Engineer: The target is a SnoaL-like protein from Bacillales, possibly a single domain of it. Its sequence: MNNNQELLIWMNKMAVIETVSKFAYYADSREWESLQQLFTEEVTVDYTSLAGGEPITIPASMLMDNWKQSLTPLKATQHLISNHIVDFENEDRAVCRAYFQAQHDFPNSFGGSQWTLGGKYLFRFVKEHDQWKITELVMTAVWASGNQNIMNLASQHN

The binder is a nanobody, numbered sequentially rather than by an antibody scheme. It starts as: QVQLVESGGGLVQAGGSLRLSCAASGSLVGILAEGWYRQAPGKERELVAAISYNGRTNYADSVKGRFTISRDNAKNTVYLQMNSLKPEDTAVYYCNFEKVTLSLESMEFDDYWGKGTPVTVSS

Co-folded model of the target and the binder:
Amino acid sequence: MNNNQELLIWMNKMAVIETVSKFAYYADSREWESLQQLFTEEVTVDYTSLAGGEPITIPASMLMDNWKQSLTPLKATQHLISNHIVDFENEDRAVCRAYFQAQHDFPNSFGGSQWTLGGKYLFRFVKEHDQWKITELVMTAVWASGNQNIMNLASQHN
Amino acid sequence: QVQLVESGGGLVQAGGSLRLSCAASGSLVGILAEGWYRQAPGKERELVAAISYNGRTNYADSVKGRFTISRDNAKNTVYLQMNSLKPEDTAVYYCNFEKVTLSLESMEFDDYWGKGTPVTVSS
Repeated sequence: MNNNQELLIWMNKMAVIETVSKFAYYADSREWESLQQLFTEEVTVDYTSLAGGEPITIPASMLMDNWKQSLTPLKATQHLISNHIVDFENEDRAVCRAYFQAQHDFPNSFGGSQWTLGGKYLFRFVKEHDQWKITELVMTAVWASGNQNIMNLASQHN
Repeated sequence: QVQLVESGGGLVQAGGSLRLSCAASGSLVGILAEGWYRQAPGKERELVAAISYNGRTNYADSVKGRFTISRDNAKNTVYLQMNSLKPEDTAVYYCNFEKVTLSLESMEFDDYWGKGTPVTVSS
């Protein structure tokens, strides 16, 4: 592998990692249009470790509408993603594994205002027009702390 | 959260046609599929026709070629056109919407049902 090939691998690895950072930042900033652009037209979501059942494949626009409805009532969210491991399957496909801590804040009169979920993400990417786009998101829940009921309270506050 | 109101049922002679409508209201974010089910007296509820978010349709063998499901997204309404009706089609017809609710760390599936609209096909 020569120096130019090593540089291209490093540049692609950093682009994948930055896309994962943008995913969290845009979601927490409620930048739905920018977030949608990080995804392929259809995307597979696999939350089966927590929800059971099977993964679903839906339009990215439907995913954005769903996340917008679910997250907007919360006062704040913060997804911190770390420990990135990027593997390239070929020149046009990549996988990034990472840890996350997702913090949620919803002041209410019934209990604590915060709920935190800790876990792992696996992102699958395809390269489209020189951009790494997320085509699959797998979430594995590992631990939780705080008042999970704020998610139900926020959904009712709509 | 999702309310479904069926209409268009009634009494019809064999060979006739009916068009069922299902008007949806409420929170319609995350609808994966819409469908029609039917239940005859003494029988289990069975799928008649379904249409997914991408427009793909699925029909029970007993109604293929006679029934057509369609959707009007502007009106949030799903239709079942029933042609060449037979006495065996007599049942209460129910509208169903399948919904997914997602956050970044949660996924929940729900089914919503209308109250049903009776269809009687006389010989």

Where does it sit?

Analyst: All structures and outcomes here are computed rather than measured. The site spans helices, strands and a loop. The binder's CDR3 lies along target Ile56, Tyr47 and Asn66 and reaches in toward Trp67 and His79. CDR1 meets the helix around target Gln69, and CDR2 sits by target Pro59 and Met62.

Engineer: With that as the baseline, how is binding affected by S27E, L102F and M107G together?

Analyst: Very negatively, the prediction says. In the baseline, binder Ser27 hydrogen-bonds to target Gln69, while binder Leu102 and Met107 flank target Tyr47. The variant cannot be placed reliably, so there are no new contacts to read and no single replacement to blame.

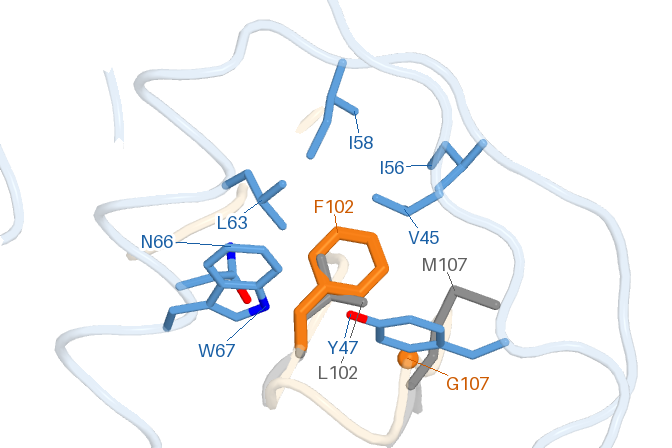
L102F and M107G near target Tyr47, Ile56 and Asn66, with old side chains gray, new ones orange and target residues blue. Each close-up shows one of several predicted models, with close polar atoms joined by dashes; the description keeps to bonds found in a majority of the models.

Engineer: Is binding gained or reduced with E105P?

Analyst: Reduced, as modelled. Binder Glu105 hydrogen-bonds to target His79 and His104 and rests against target Ala102 and Leu117. Proline lies against target Trp115 instead. Its side chain cannot hydrogen-bond and it stiffens the loop, either of which could explain the loss.

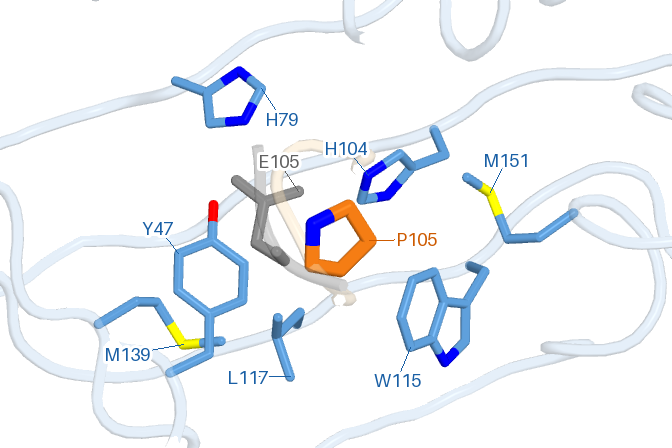
E105P with target His79, His104 and Trp115.

Engineer: Is T101R a gain or a loss?

Analyst: Seemingly neither; predicted binding is about level. Binder Thr101 grazes target Asn66 and Ser70, and arginine only brushes Asn66. The longer, charged side chain finds no partner in this pose, and the baseline stands.

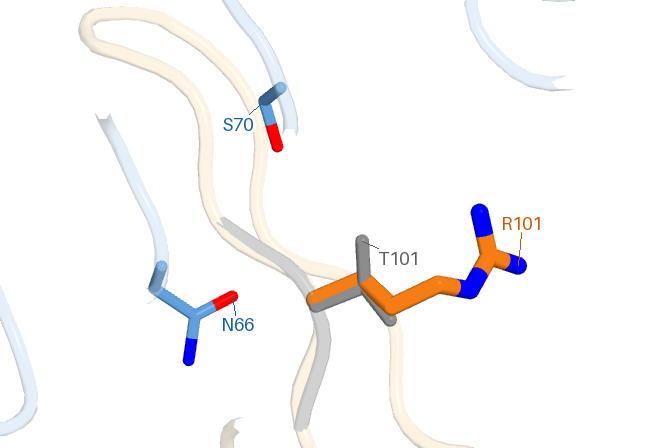
T101R beside target Asn66 and Ser70.

Engineer: Up, down or flat: binding after L104K?

Analyst: Down, by prediction. Binder Leu104 occupies a pocket lined by target Phe23, Ala27, Trp67, Leu71 and His79. Lysine reaches the same residues, but probably pays for burying a charge in largely nonpolar surroundings. Binder Val100 also loses its backbone hydrogen bond to target Asn66.

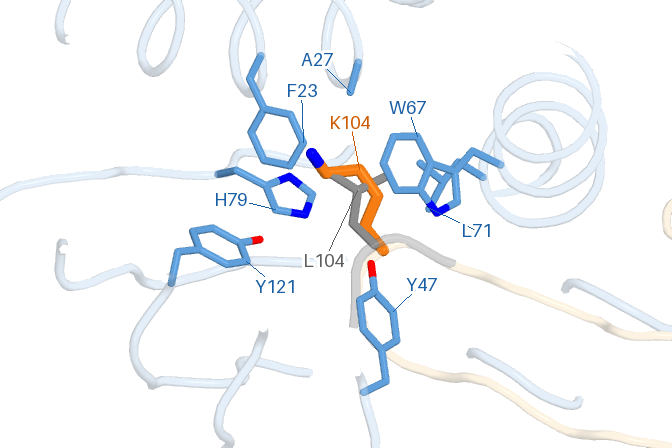
L104K among target Phe23, Trp67, Leu71 and His79.

Engineer: Is Y53W better, worse or the same as the baseline?

Analyst: It is predicted to be better. In CDR2, Tyr53 hydrogen-bonds to target Glu42 and the Thr57 backbone while covering Pro59 and Met62. Tryptophan trades the Glu42 bond for close packing there, keeps the rest and adds target Ile58. The broader ring seems to suit this mostly nonpolar patch. This becomes the baseline.

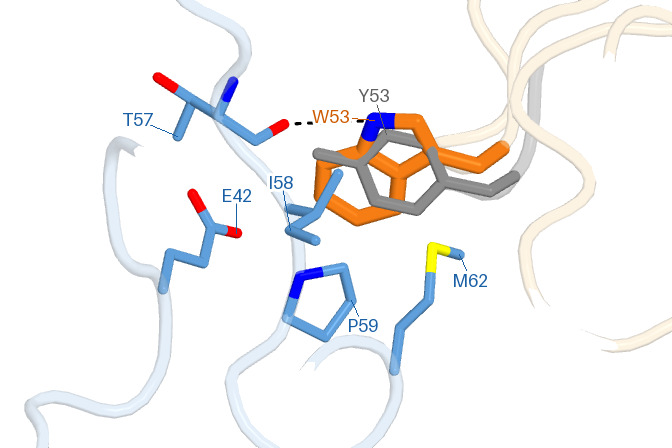
Y53W against target Glu42, Thr57, Ile58, Pro59 and Met62.

Engineer: Will T101R, L104G and S106N let the binder engage more strongly?

Analyst: No, less strongly, as computed. Binder Arg101 again skims target Asn66, and binder Asn106 settles against target Leu50, where serine had just grazed Tyr47. Gly104 vacates the leucine's pocket, and Val100 loses its backbone bond to the target. The vacancy may be costly in this particular loop, but the replacements are not separated.

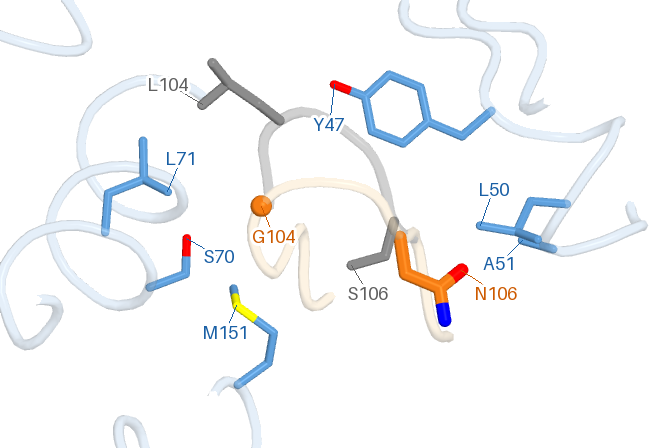
L104G and S106N near target Tyr47, Leu50 and Leu71, with the old binder laid onto the new pose.

Engineer: How does L104I affect binding?

Analyst: Negatively, by a large predicted margin. Isoleucine keeps leucine's contacts with target Trp67, Leu71 and His79 but misses Phe23 and Ala27, and binder Val100's backbone bond goes again. Lost packing alone hardly explains the size, since the glycine variant gives up more. Branching next to the backbone may fit this stretch of loop poorly.

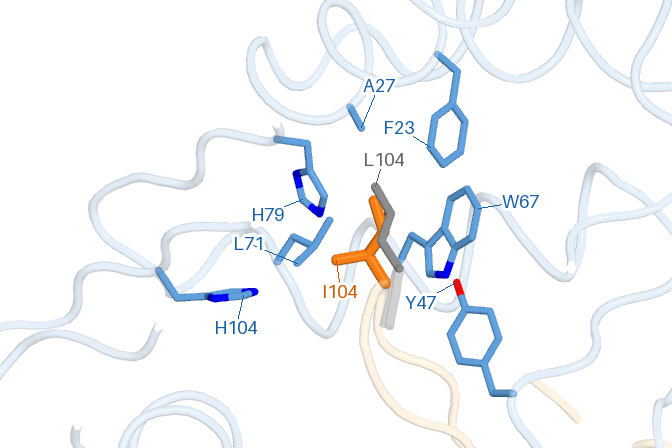
L104I with target Phe23, Ala27, Trp67, Leu71 and His79.

Engineer: Does L102I gain or reduce binding?

Analyst: Neither; it is essentially unchanged in the prediction. Binder residue 102 keeps its backbone hydrogen bonds to target Asn66 and Ser70, while its side chain exchanges target Tyr47 for Leu63. Either aliphatic shape appears to fit. The baseline keeps leucine.

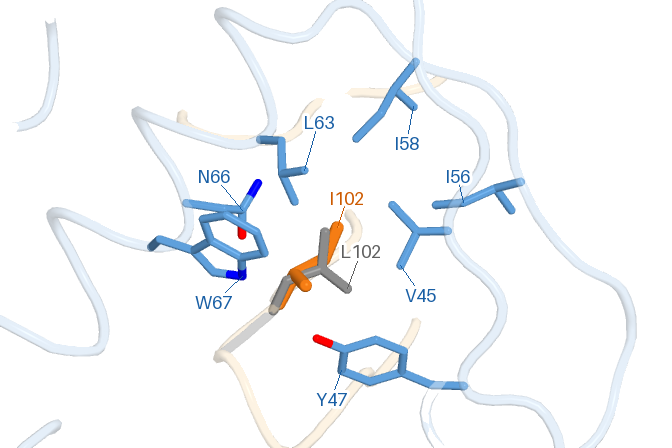
L102I among target Tyr47, Leu63 and Asn66.

Engineer: Would you call L102F alone a gain or a loss?

Analyst: Seemingly a heavy loss in predicted binding. Phenylalanine keeps the backbone bonds, leaves target Tyr47 and reaches Val45, Ile56, Ile58 and Leu63. That wider contact does not explain the drop, though the ring may be too bulky here. It could also have contributed to the poor result with S27E and M107G.

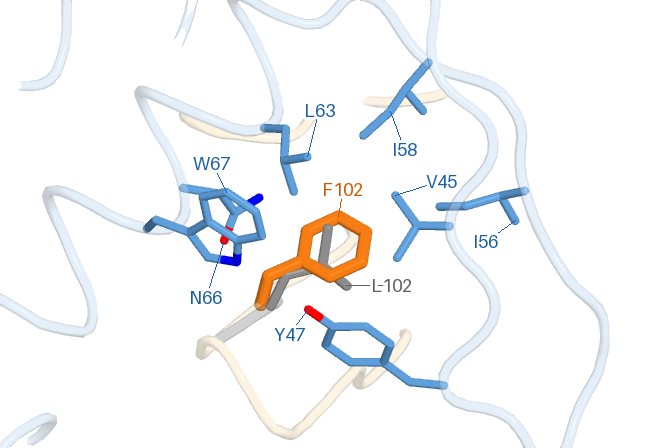
L102F among target Val45, Ile56, Ile58 and Leu63.

Engineer: After W53N, is binding up, down or flat?

Analyst: Down, as modelled. Binder Asn53 retains only target Met62, giving up Glu42, Ile58, Pro59 and the bond to the Thr57 backbone. A short polar side chain apparently cannot cover what tyrosine and tryptophan do.

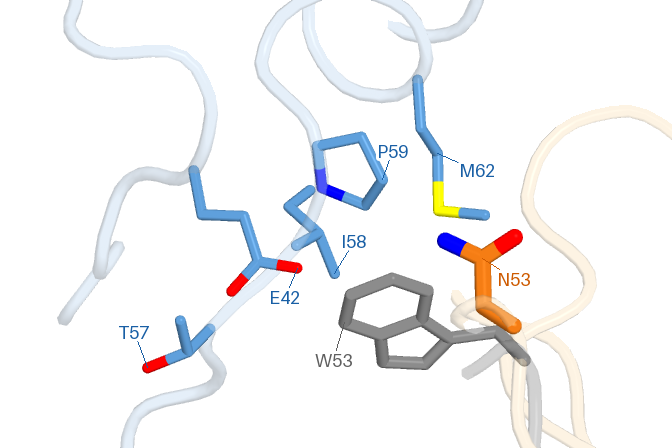
W53N by target Thr57, Pro59 and Met62.

Engineer: Is the variant with L102I, S103F and S106N better, worse or the same?

Analyst: Better, by prediction. Binder Ile102 now nestles among target Tyr47, Leu63, Asn66 and Trp67. Binder Phe103 drops serine's backbone bond to Tyr47, keeps the one to Trp67, and lays its ring against target Ser70, Met151 and Ser155. Binder Asn106 adds target Leu50. The added surface plausibly helps, but L102I alone is neutral and the other replacements are not isolated. All three enter the baseline.

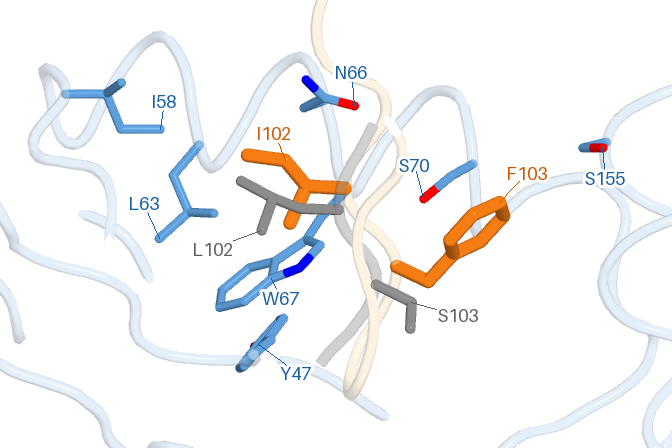
L102I and S103F with target Tyr47, Leu63, Trp67, Ser70 and Ser155.

Engineer: Will L104G make this baseline engage more strongly?

Analyst: Yes, more strongly, the prediction says. Glycine gives up leucine's packing against target Ala27, Trp67, Leu71 and His79, and its neighbors shift. Binder Phe103 loses target Trp67 and Ser70, and binder Glu105 switches a hydrogen bond from target His104 to Tyr121. Glycine's flexibility may let the loop reseat now that it carries Ile102 and Phe103. The earlier glycine variant has neither and fares worse, so context seems to matter. Gly104 joins the baseline.

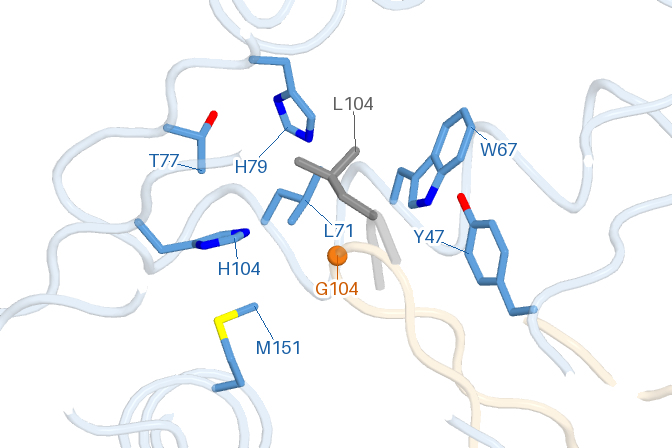
L104G near target Trp67, Leu71, His79 and His104.

Engineer: What does F103T do to binding?

Analyst: It affects predicted binding very negatively. Binder Thr103 gains target Ser70 and a backbone bond to Trp67, but the ring's contact with target Met151 is gone. Binder Ile102, Glu105 and Asn106 also lose target Tyr47, Met139 and Leu50, respectively. Serine serves here in the starting loop, but the glycine-containing loop may depend on the ring to hold its position.

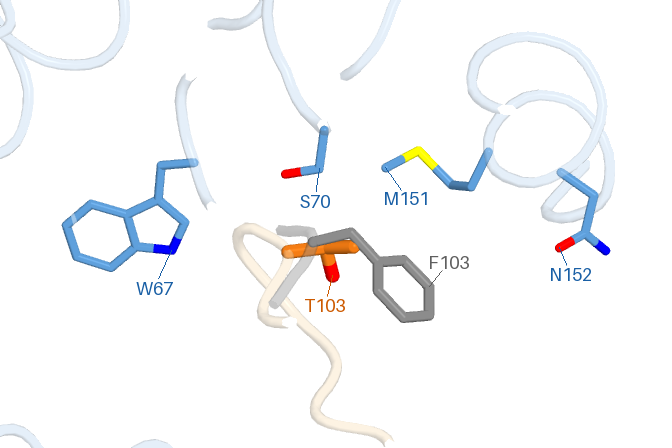
F103T with target Trp67, Ser70 and Met151.

Engineer: Is binding gained or reduced with R56S, T101R and D110Y?

Analyst: Gained, as computed. Binder positions 56 and 110 make no lasting target contact before or after. Where Thr101 grazed target Asn66, binder Arg101 now hydrogen-bonds to target Asn152, Ser155 and the Met151 backbone. The reshaped loop may bring these partners within reach, as arginine misses them in the earlier variants. It is the likeliest contributor, though not isolated here. All three are carried forward.

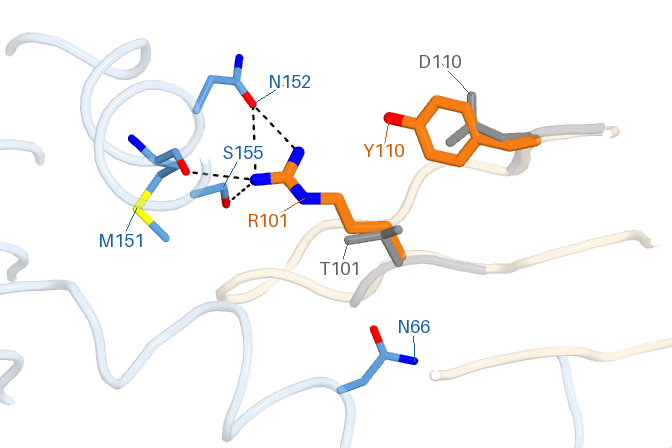
T101R and D110Y, with target Met151, Asn152 and Ser155.

Engineer: Are G30L, F103V and E105D together a gain or a loss?

Analyst: Seemingly a large loss; the prediction yields no trustworthy placement. In the baseline, binder Gly30 skims target Met62 and Asn66, Phe103 leans on Met151, and Glu105 bonds to His79 and Tyr121. Leucine could crowd the helix, valine removes the ring, and aspartate may fall short, but these effects cannot be told apart.

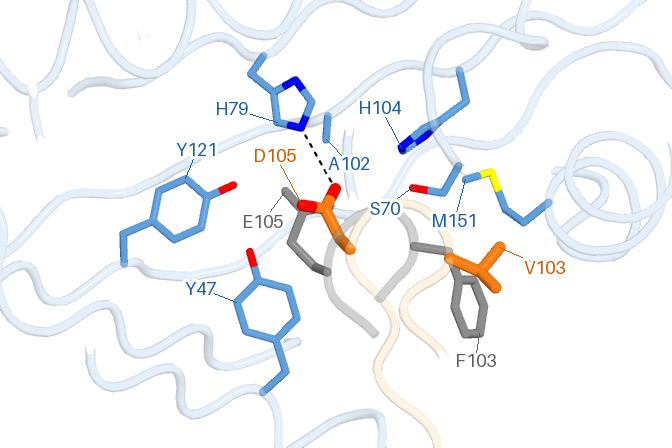
E105D and F103V with target His79, Tyr121 and Met151.

Engineer: Which design is best overall?

Analyst: The one carrying Y53W, R56S, T101R, L102I, S103F, L104G, S106N and D110Y. It is predicted to bind far better than the start, with a confidently modelled interface. Its sequence: QVQLVESGGGLVQAGGSLRLSCAASGSLVGILAEGWYRQAPGKERELVAAISWNGSTNYADSVKGRFTISRDNAKNTVYLQMNSLKPEDTAVYYCNFEKVRIFGENMEFYDYWGKGTPVTVSS

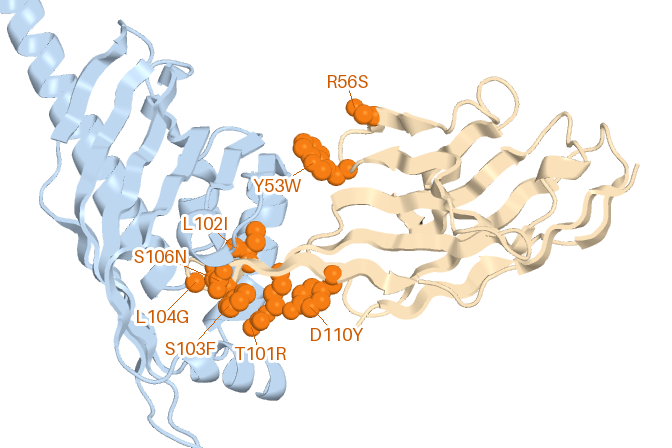
The final complex, with the target pale blue, the binder pale orange and side chains that differ from the start as orange spheres.

Engineer: So what does this target want from a binder?

Analyst: The predictions favor a broad aromatic at binder position 53, over target Pro59 and Met62, and leucine or isoleucine at 102, with its backbone bonded to target Asn66 and Ser70. They favor Phe103 against target Met151, together with glycine at 104 and a glutamate at 105 that reaches target His79 and Tyr121. In that loop, Arg101 finds polar partners in target Asn152 and Ser155. Binder Val29, Val100, Met107 and Phe109 supply nonpolar contact from start to finish, though none is tested alone.

They disfavor asparagine at 53, phenylalanine at 102, lysine or isoleucine at 104, proline at 105 and, beside Gly104, threonine at 103. The CDR3 positions appear to work together, so a replacement is best judged alongside its neighbors.